Scientist: The target is a four helix bundle protein from Anaerolineales.

Target sequence: MDKKAFQNRTKQLALRIIKLAEALPPGRTGDIIGRQIVRSATSVGANYRAACRAKSPADFLNKLKIVEEEADETLYWLELIVEAELLSETRLSEIISETNEIVAMTVAAIKTQKRKQK

Starting binder: MKELARKLANGDGKVSKEDLSKLSDEEKEKQKKRFEELAKDFGADFDDEDFIIFLQYKVKNFYRYFKFNQ

Predicted complex (target, then binder):
């Protein structure tokens, strides 16, 4: 059992998003969305890593809330990329699925953490 | 997930525990296996209620995405 496994999972998501951003059409829209999604996706992993190093249960919960926000924002940028037809849906389906699972898992973890703090 | 989300989500995208009971045993087992894989990576001791939360959220978010593609 290794907390590094989920850290690696969020890291791999960020790496795939970085590669996806490089595939966006050149121009203002691609540049802007690419910057936004790279920022949010890399923040997911960075904040989850910080959560694993939390110094208190309250710190852990706060970091998980940030992870949820950034992962949900990443999902939003992916929705826009699909709806604006900047990349094909088939290319994005696995990234969307993994991002959705990270959000769902983080929400469950937040609820579990709140239960334990009582 | 598209077929599952279409079957389970109501018009406002909410998914109840009763809605989840409509899943086939095969789909429930598939989703439980995925949850256990993710929980192992997370390193936390999750229970069955956490699985339900996970699945409700996963379906809800996928329904939102699926709705935009219709």
């Amino acid at each position: 059992m290794d907390k590094k496994a989920f850290q690696n999972r969020t890291k791999q998501l960020a790496l795939r998003i970085i590669k996806l951003a490089e595939a966006l059409p050149p121009g203002r829209t691609g540049d802007i969305i690419g910057r936004q999604i790279v920022r949010s996706a890399t923040s997911v992993g960075a904040n989850y890593r910080a959560a694993c190093r939390a110094k208190s249960p309250a710190d852990f919960l706060n970091k998980l809330k940030i992870v949820e926000e950034e992962a949900d924002e990443t999902l939003y940028w992916l929705e826009l990329i699909v709806e604006a037809e900047l990349l094909s849906e088939t290319r994005l389906s696995e990234i969307i699925s993994e991002t959705n699972e990270i959000v769902a898992m983080t929400v469950a973890a937040i609820k579990t953490q709140k239960r334990k703090q009582k | 997930m598209k077929e599952l989300a279409r079957k389970l989500a109501n018009g406002d995208g909410k998914v109840s525990k009763e809605d989840l009971s409509k899943l086939s045993d095969e789909e429930k087992e598939k989703q439980k296996k995925r949850f256990e894989e993710l929980a192992k990576d997370f390193g936390a001791d999750f229970d069955d209620e956490d699985f339900i939360i996970f699945l409700q959220y996963k379906v809800k978010n996928f329904y939102r995405y699926f709705k935009f593609n219709q």

All structures and changes in binding here are computed predictions, not measurements.

What happens with F46Y in a binder loop, together with D50N, K58A and N61G in its fourth helix?

Colleague: That variant is predicted to bind worse, so the starting design stays the baseline. Y46 loses the packing on target M105 and A109. Neutral N50 keeps the hydrogen bond to target T112 but gives up the salt bridge to R115. A58 and G61 both lose hydrogen bonds to target N100, and the salt bridge from position 58 to target E101 goes too. Any of these losses could contribute.

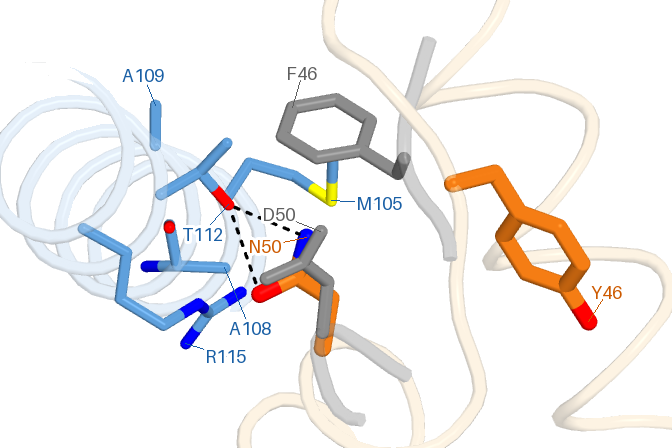
Binder mutations D50N and F46Y, with old side chains in gray, new ones in orange, and target M105, A108, A109, T112 and R115 in blue. Dashes in these pictures mark polar contacts in a single prediction; the text goes by what most predictions agree on, which may be fewer bonds.

Scientist: What about K58Q and Y65F, both in the fourth helix?

Colleague: The pair makes a better predicted binder and becomes the baseline. Q58 hydrogen-bonds to target N100, though the salt bridge to E101 is gone. Y65 only grazed target E79, whereas F65 rests against target E89 and S93. Dropping the hydroxyl may help the ring settle there, but neither mutation can be credited alone.

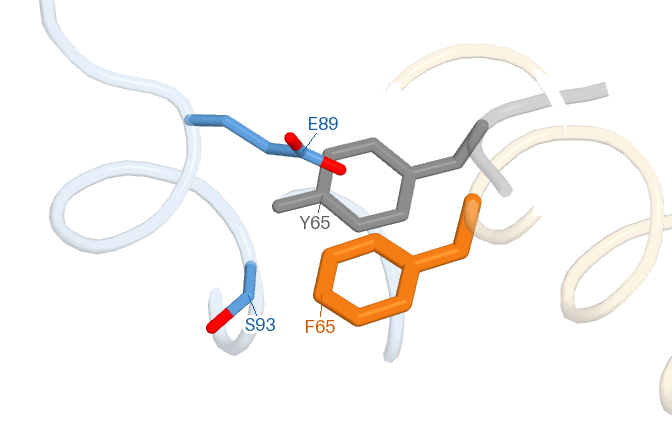
Y65F beside target E89 and S93, with the old binder laid onto the new pose.

Scientist: And D41E, in the binder's third helix?

Colleague: It is predicted to bind better and is carried forward. E41 keeps the packing on target A5 and F6 and the salt bridge to R9, while a backbone hydrogen bond to F6 disappears. Elsewhere, binder Q58 and N61 gain hydrogen bonds to target E101 and S97. The extra methylene may preserve the charge pair while letting the rest of the binder sit more comfortably.

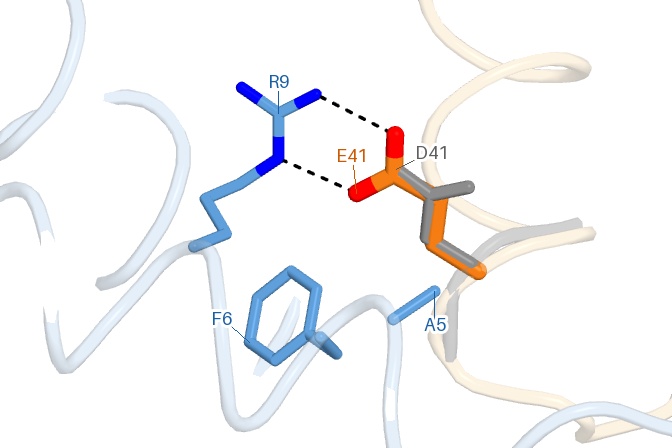
D41E with target A5, F6 and R9.

Scientist: How do the loop mutations K14T and A44L fare alongside Q56I and F66L in the fourth helix?

Colleague: This is a better predicted binder, and all four join the baseline. A44 had no stable contact, but L44 reaches target F60 and A109, and nearby binder F42 picks up target L64. The other three positions make no lasting contact before or after. A wider hydrophobic patch is the plausible explanation, although A44L is not tested separately.

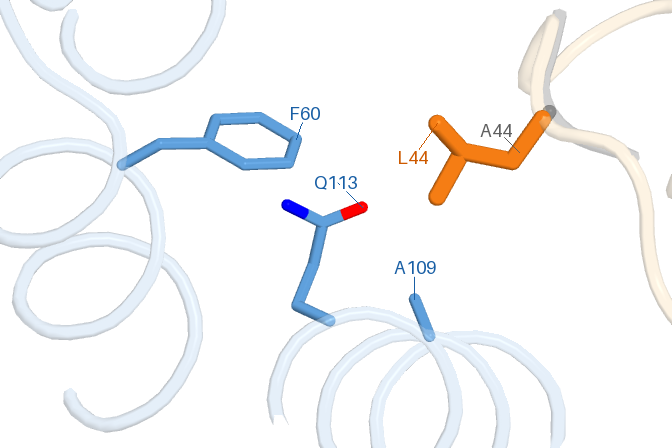
A44L with target F60, A109 and Q113.

Scientist: What does R64K do in the fourth helix?

Colleague: It gives a poorer predicted binder, so arginine stays. Lysine retains the salt bridge to target E79 but no longer lies against L75. Binder N61, F65 and F68 also lose contacts with target S97, S93 and E79, respectively. Charge alone seems insufficient, and arginine's longer reach and flat end may help seat this stretch of helix.

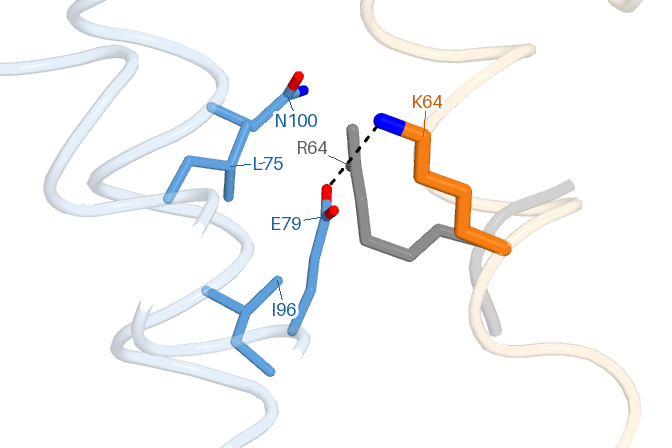
R64K among target L75, E79, I96 and N100.

Scientist: And F68L, one turn further along?

Colleague: Predicted binding is about the same, and the baseline keeps F68. Leucine still touches target V82, E83 and E89, while losing the ring's contacts with E79 and I96. A fairly large aliphatic side chain apparently covers enough of this surface.

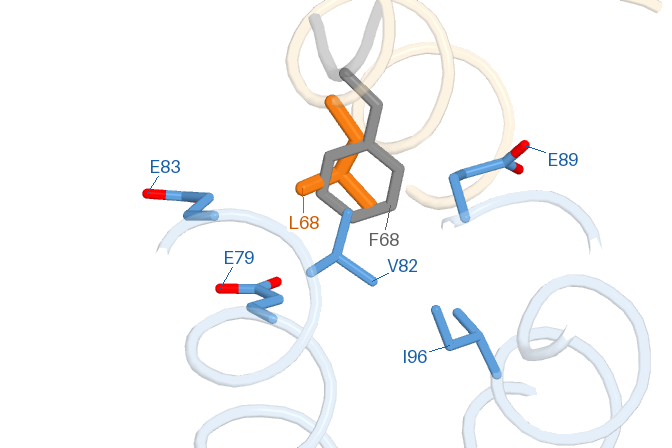
F68L with target E79, V82, E83, E89 and I96.

Scientist: Does reversing a charge with E49K, early in the fourth helix, change anything?

Colleague: The variant is predicted to bind about as well, and it isn't adopted. Neither glutamate nor lysine holds a steady contact with the target, which probably explains why the reversal is tolerated.

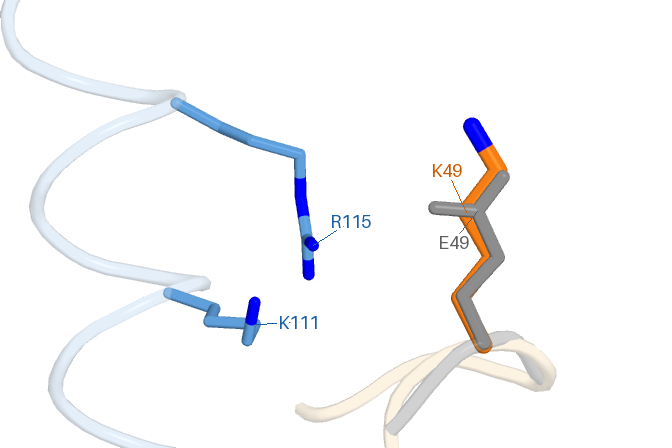
E49K with target K111 and R115.

Scientist: What comes of F42Y in the third helix?

Colleague: There is little change in predicted binding, so F42 remains. Both rings nestle among target F6, Y48, L64, M105, T106 and A109, and tyrosine adds a hydrogen bond to T106. That bond may only repay the cost of taking the hydroxyl out of water.

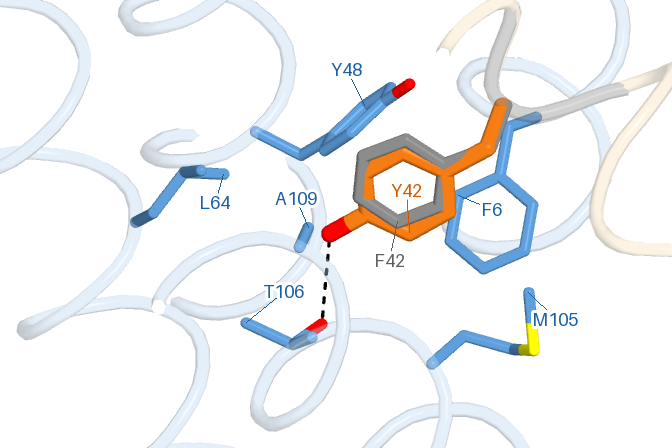
F42Y among target F6, Y48, L64, M105, T106 and A109.

Scientist: How about I53F in the fourth helix?

Colleague: That is predicted to bind far worse and is dropped. Phenylalanine meets the same target residues as isoleucine: V107, A108 and K111. Despite some gains elsewhere, binder D50 comes off target A108, and binder Y57 and Q58 lose their hydrogen bonds to target N100. The bulky ring may wedge the helix away from its preferred position.

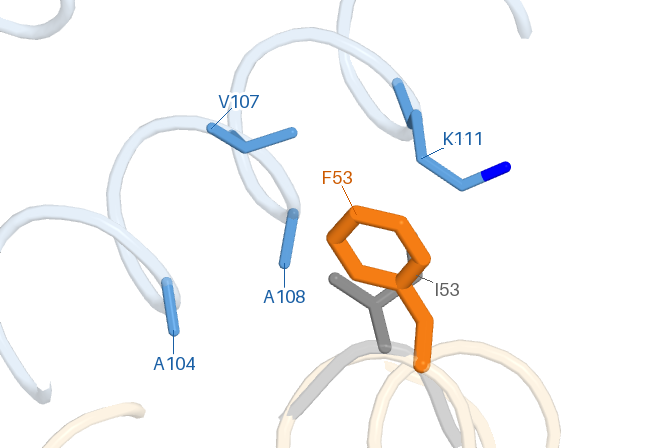
I53F with target A104, V107, A108 and K111.

Scientist: And L38F with E41M, both in the third helix?

Colleague: Together they make a poorer predicted binder, and neither is kept. F38 retains leucine's contacts with target R9, E101 and M105 and adds F6. M41 lies against target A5, F6 and R9 but cannot form the salt bridge, and binder L44 slips off target F60. The lost charge pair is a reasonable suspect, though the larger ring could also matter.

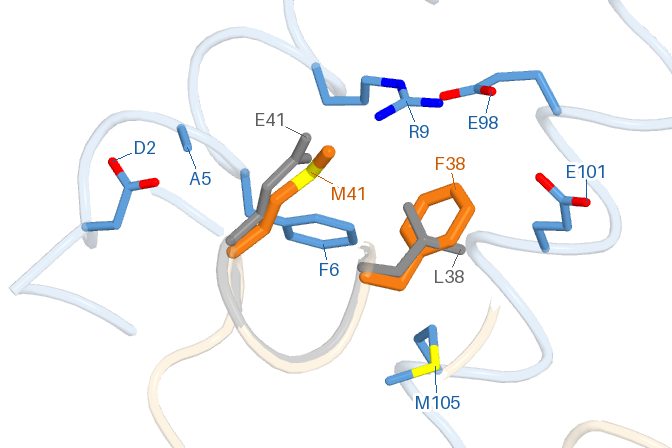
L38F and E41M with target residues including A5, F6, R9, E101 and M105.

Scientist: Back at binder position 53, what does I53V do?

Colleague: It leaves predicted binding essentially unchanged, and I53 stays. Valine still contacts target V107, A108 and K111, although binder F42 loses target L64. Set beside the phenylalanine result, this suggests the site suits a compact, branched side chain and tolerates a little trimming.

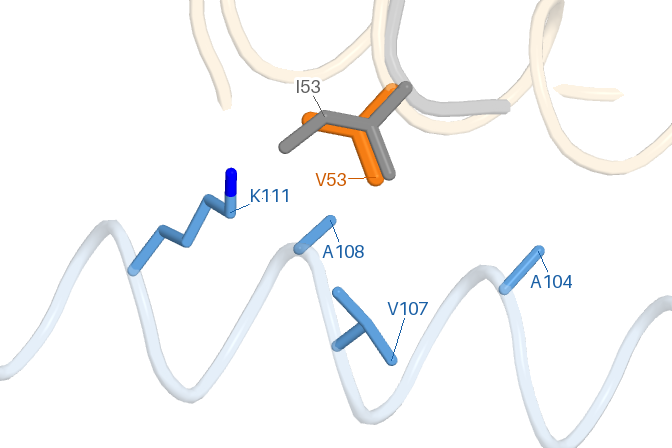
I53V with target A104, V107, A108 and K111.

Scientist: What happens when F46M in the loop is combined with F54K, Y57F and F68L in the fourth helix?

Colleague: The result is a far poorer predicted binder and is set aside. It cannot be placed reliably on the target, so only the old contacts are available. Binder F46 covered target M105, A108 and A109, while F54 lay against target E101 and M105. Binder Y57 covered target V103, A104 and V107 and made a backbone hydrogen bond with N100. F68L was tolerated alone, which points toward the other mutations or the combination. Putting lysine beside the target's nonpolar M105 could be costly.

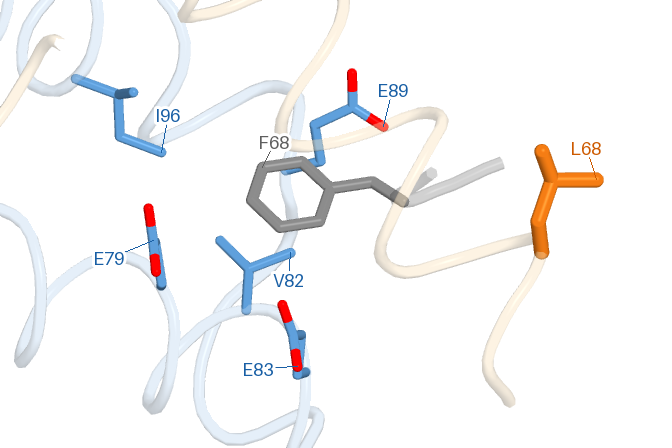
F68L with target E79, V82, E83, E89 and I96, with the variant laid onto the earlier design's pose.

Scientist: And R64K paired with F68V?

Colleague: This variant is predicted to bind far worse, so the baseline holds. K64 again loses target L75, and of the ring's former partners V68 reaches only target E83. Binder Q58 and N61 also lose hydrogen bonds to target E101 and S97. R64K alone was less damaging, so valine appears to add to the harm, perhaps because it is too short to cover what leucine can.

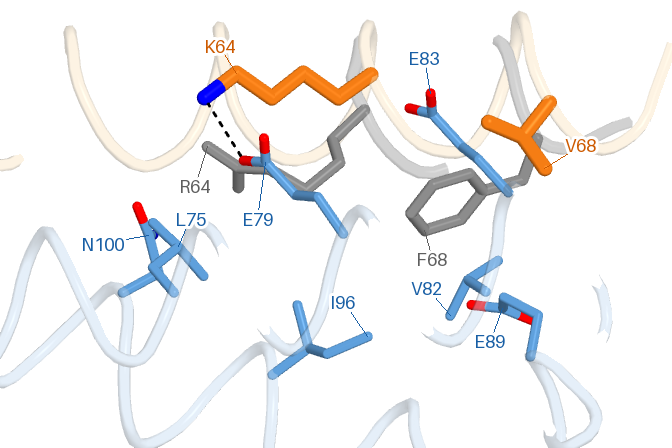
F68V and R64K with target residues including L75, E79, V82, E83 and E89.

Scientist: What about F46S in the loop with R64W in the fourth helix?

Colleague: It is a much poorer predicted binder and isn't retained. No dependable bound arrangement emerges, so new contacts can't explain it. Chemically, serine removes the ring that covered target M105, A108 and A109, and tryptophan removes the charge that paired with target E79. Either or both could be responsible.

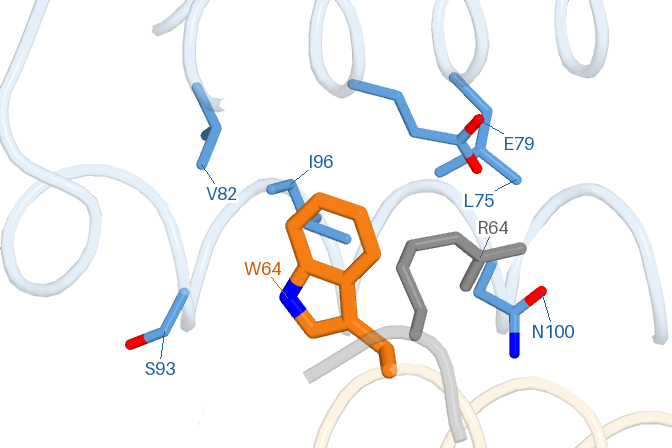
R64W with target L75, E79, V82, S93, I96 and N100.

Scientist: How does the loop mutation D47Y do with Y57G in the fourth helix?

Colleague: The pair is predicted to bind much worse and is discarded. Y47 leans on target R115, where aspartate formed a salt bridge. G57 only brushes target N100 and A104, giving up the tyrosine's hydrogen bond and its packing across V103, A104 and V107. Glycine also tends to destabilize helices, so Y57G looks the likelier cause, though its effect isn't isolated.

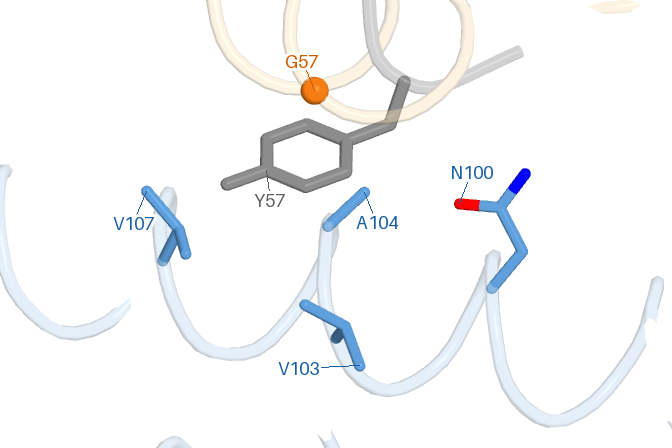
Y57G with target N100, V103, A104 and V107.

Scientist: And D50E, in the same helix?

Colleague: It is neither a better nor a poorer predicted binder, so D50 stays. Glutamate preserves the packing on target A108, the hydrogen bond to T112 and the salt bridge to R115. Binder E49 gains its own salt bridge to target R115, while L44 loses target F60. Either acid seems able to do the job at position 50.

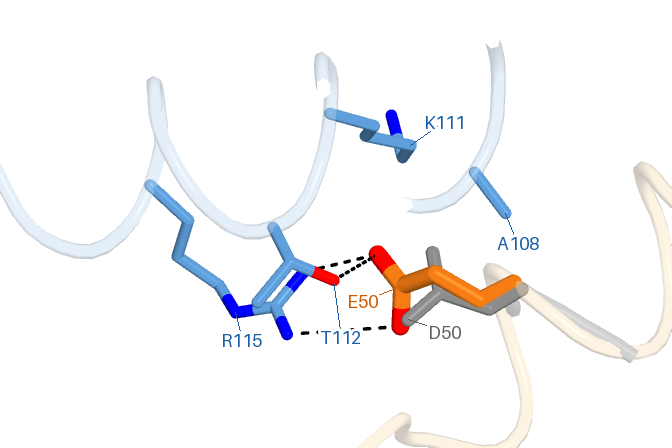
D50E with target A108, K111, T112 and R115.

Scientist: What do E49L, D50T, N61H and F65H do together along the fourth helix?

Colleague: They yield a far poorer predicted binder, and none carries forward. L49 touches target R115, but T50 loses the salt bridge to it, keeping only the hydrogen bond to T112. H61 rests on target L75 and N100 without the hydrogen bond to S97. H65 merely skims the surface where phenylalanine packed against target E89, S93 and I96. Binder L44 and F46 lose some packing too, so the damage may be spread across the interface.

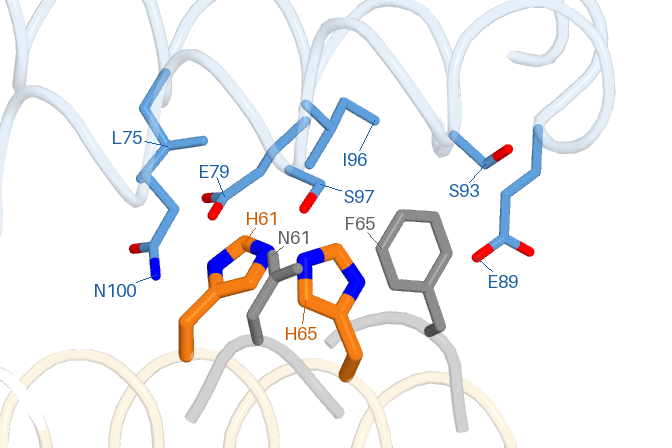
N61H and F65H with target residues including L75, E89, S93, I96, S97 and N100.

Scientist: What about E49Q on its own?

Colleague: Predicted binding stays about level, and the baseline is unchanged. Q49 makes only glancing contact with target R115, where glutamate had no steady partner. As with lysine, the charge at this position seems to matter little.

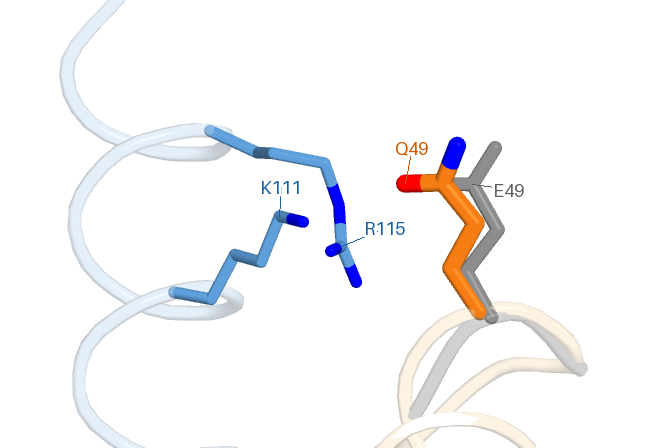
E49Q with target K111 and R115.

Scientist: Which design comes out best overall?

Colleague: The one carrying K14T, D41E, A44L, Q56I, K58Q, Y65F and F66L. It is predicted to bind far better than the start, and its interface is modelled with confidence.

Its sequence is: MKELARKLANGDGTVSKEDLSKLSDEEKEKQKKRFEELAKEFGLDFDDEDFIIFLIYQVKNFYRFLKFNQ

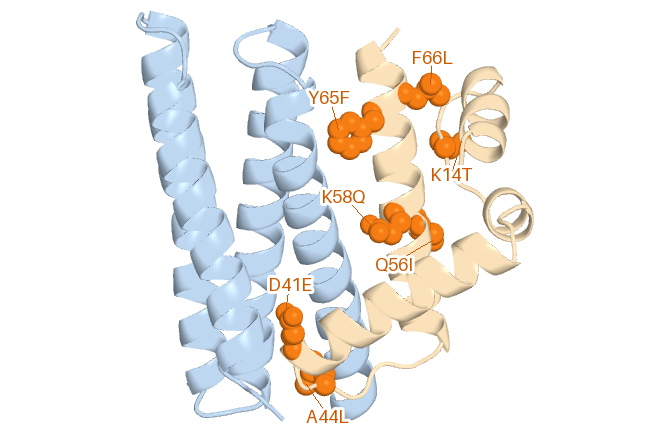
The whole final complex, with the target in pale blue, the binder in pale orange and side chains that differ from the start as orange spheres.

Scientist: So what does this target want from a binder?

Colleague: The predictions favor broad hydrophobic coverage of the target helix from V103 to A109. Binder F35, L38, F42, F46 and F54 surround target M105, and L44 extends the patch to target F60. Binder position 42 takes phenylalanine or tyrosine, 53 suits isoleucine or valine, and Y57 supplies both a ring and a hydrogen bond. Further along, the favored choices are phenylalanine at 65, against target E89, S93 and I96, and phenylalanine or leucine at 68, against target V82.

Around that packing, they favor matched polar partners: glutamate at binder 41 for target R9, acids at 47 and 50 for target R115, and arginine at 64 for target E79 and L75. Binder Q58 and N61 offer amides to target N100, E101 and S97, while position 49 is permissive.

They disfavor a bulky ring at binder 53 and lysine at 64, especially alongside valine at 68. With less certainty, because those mutations came in groups, they also argue against removing the salt bridges to target R9 and R115, or replacing the binder's aromatics at 46, 54, 57 and 65 with small or polar side chains.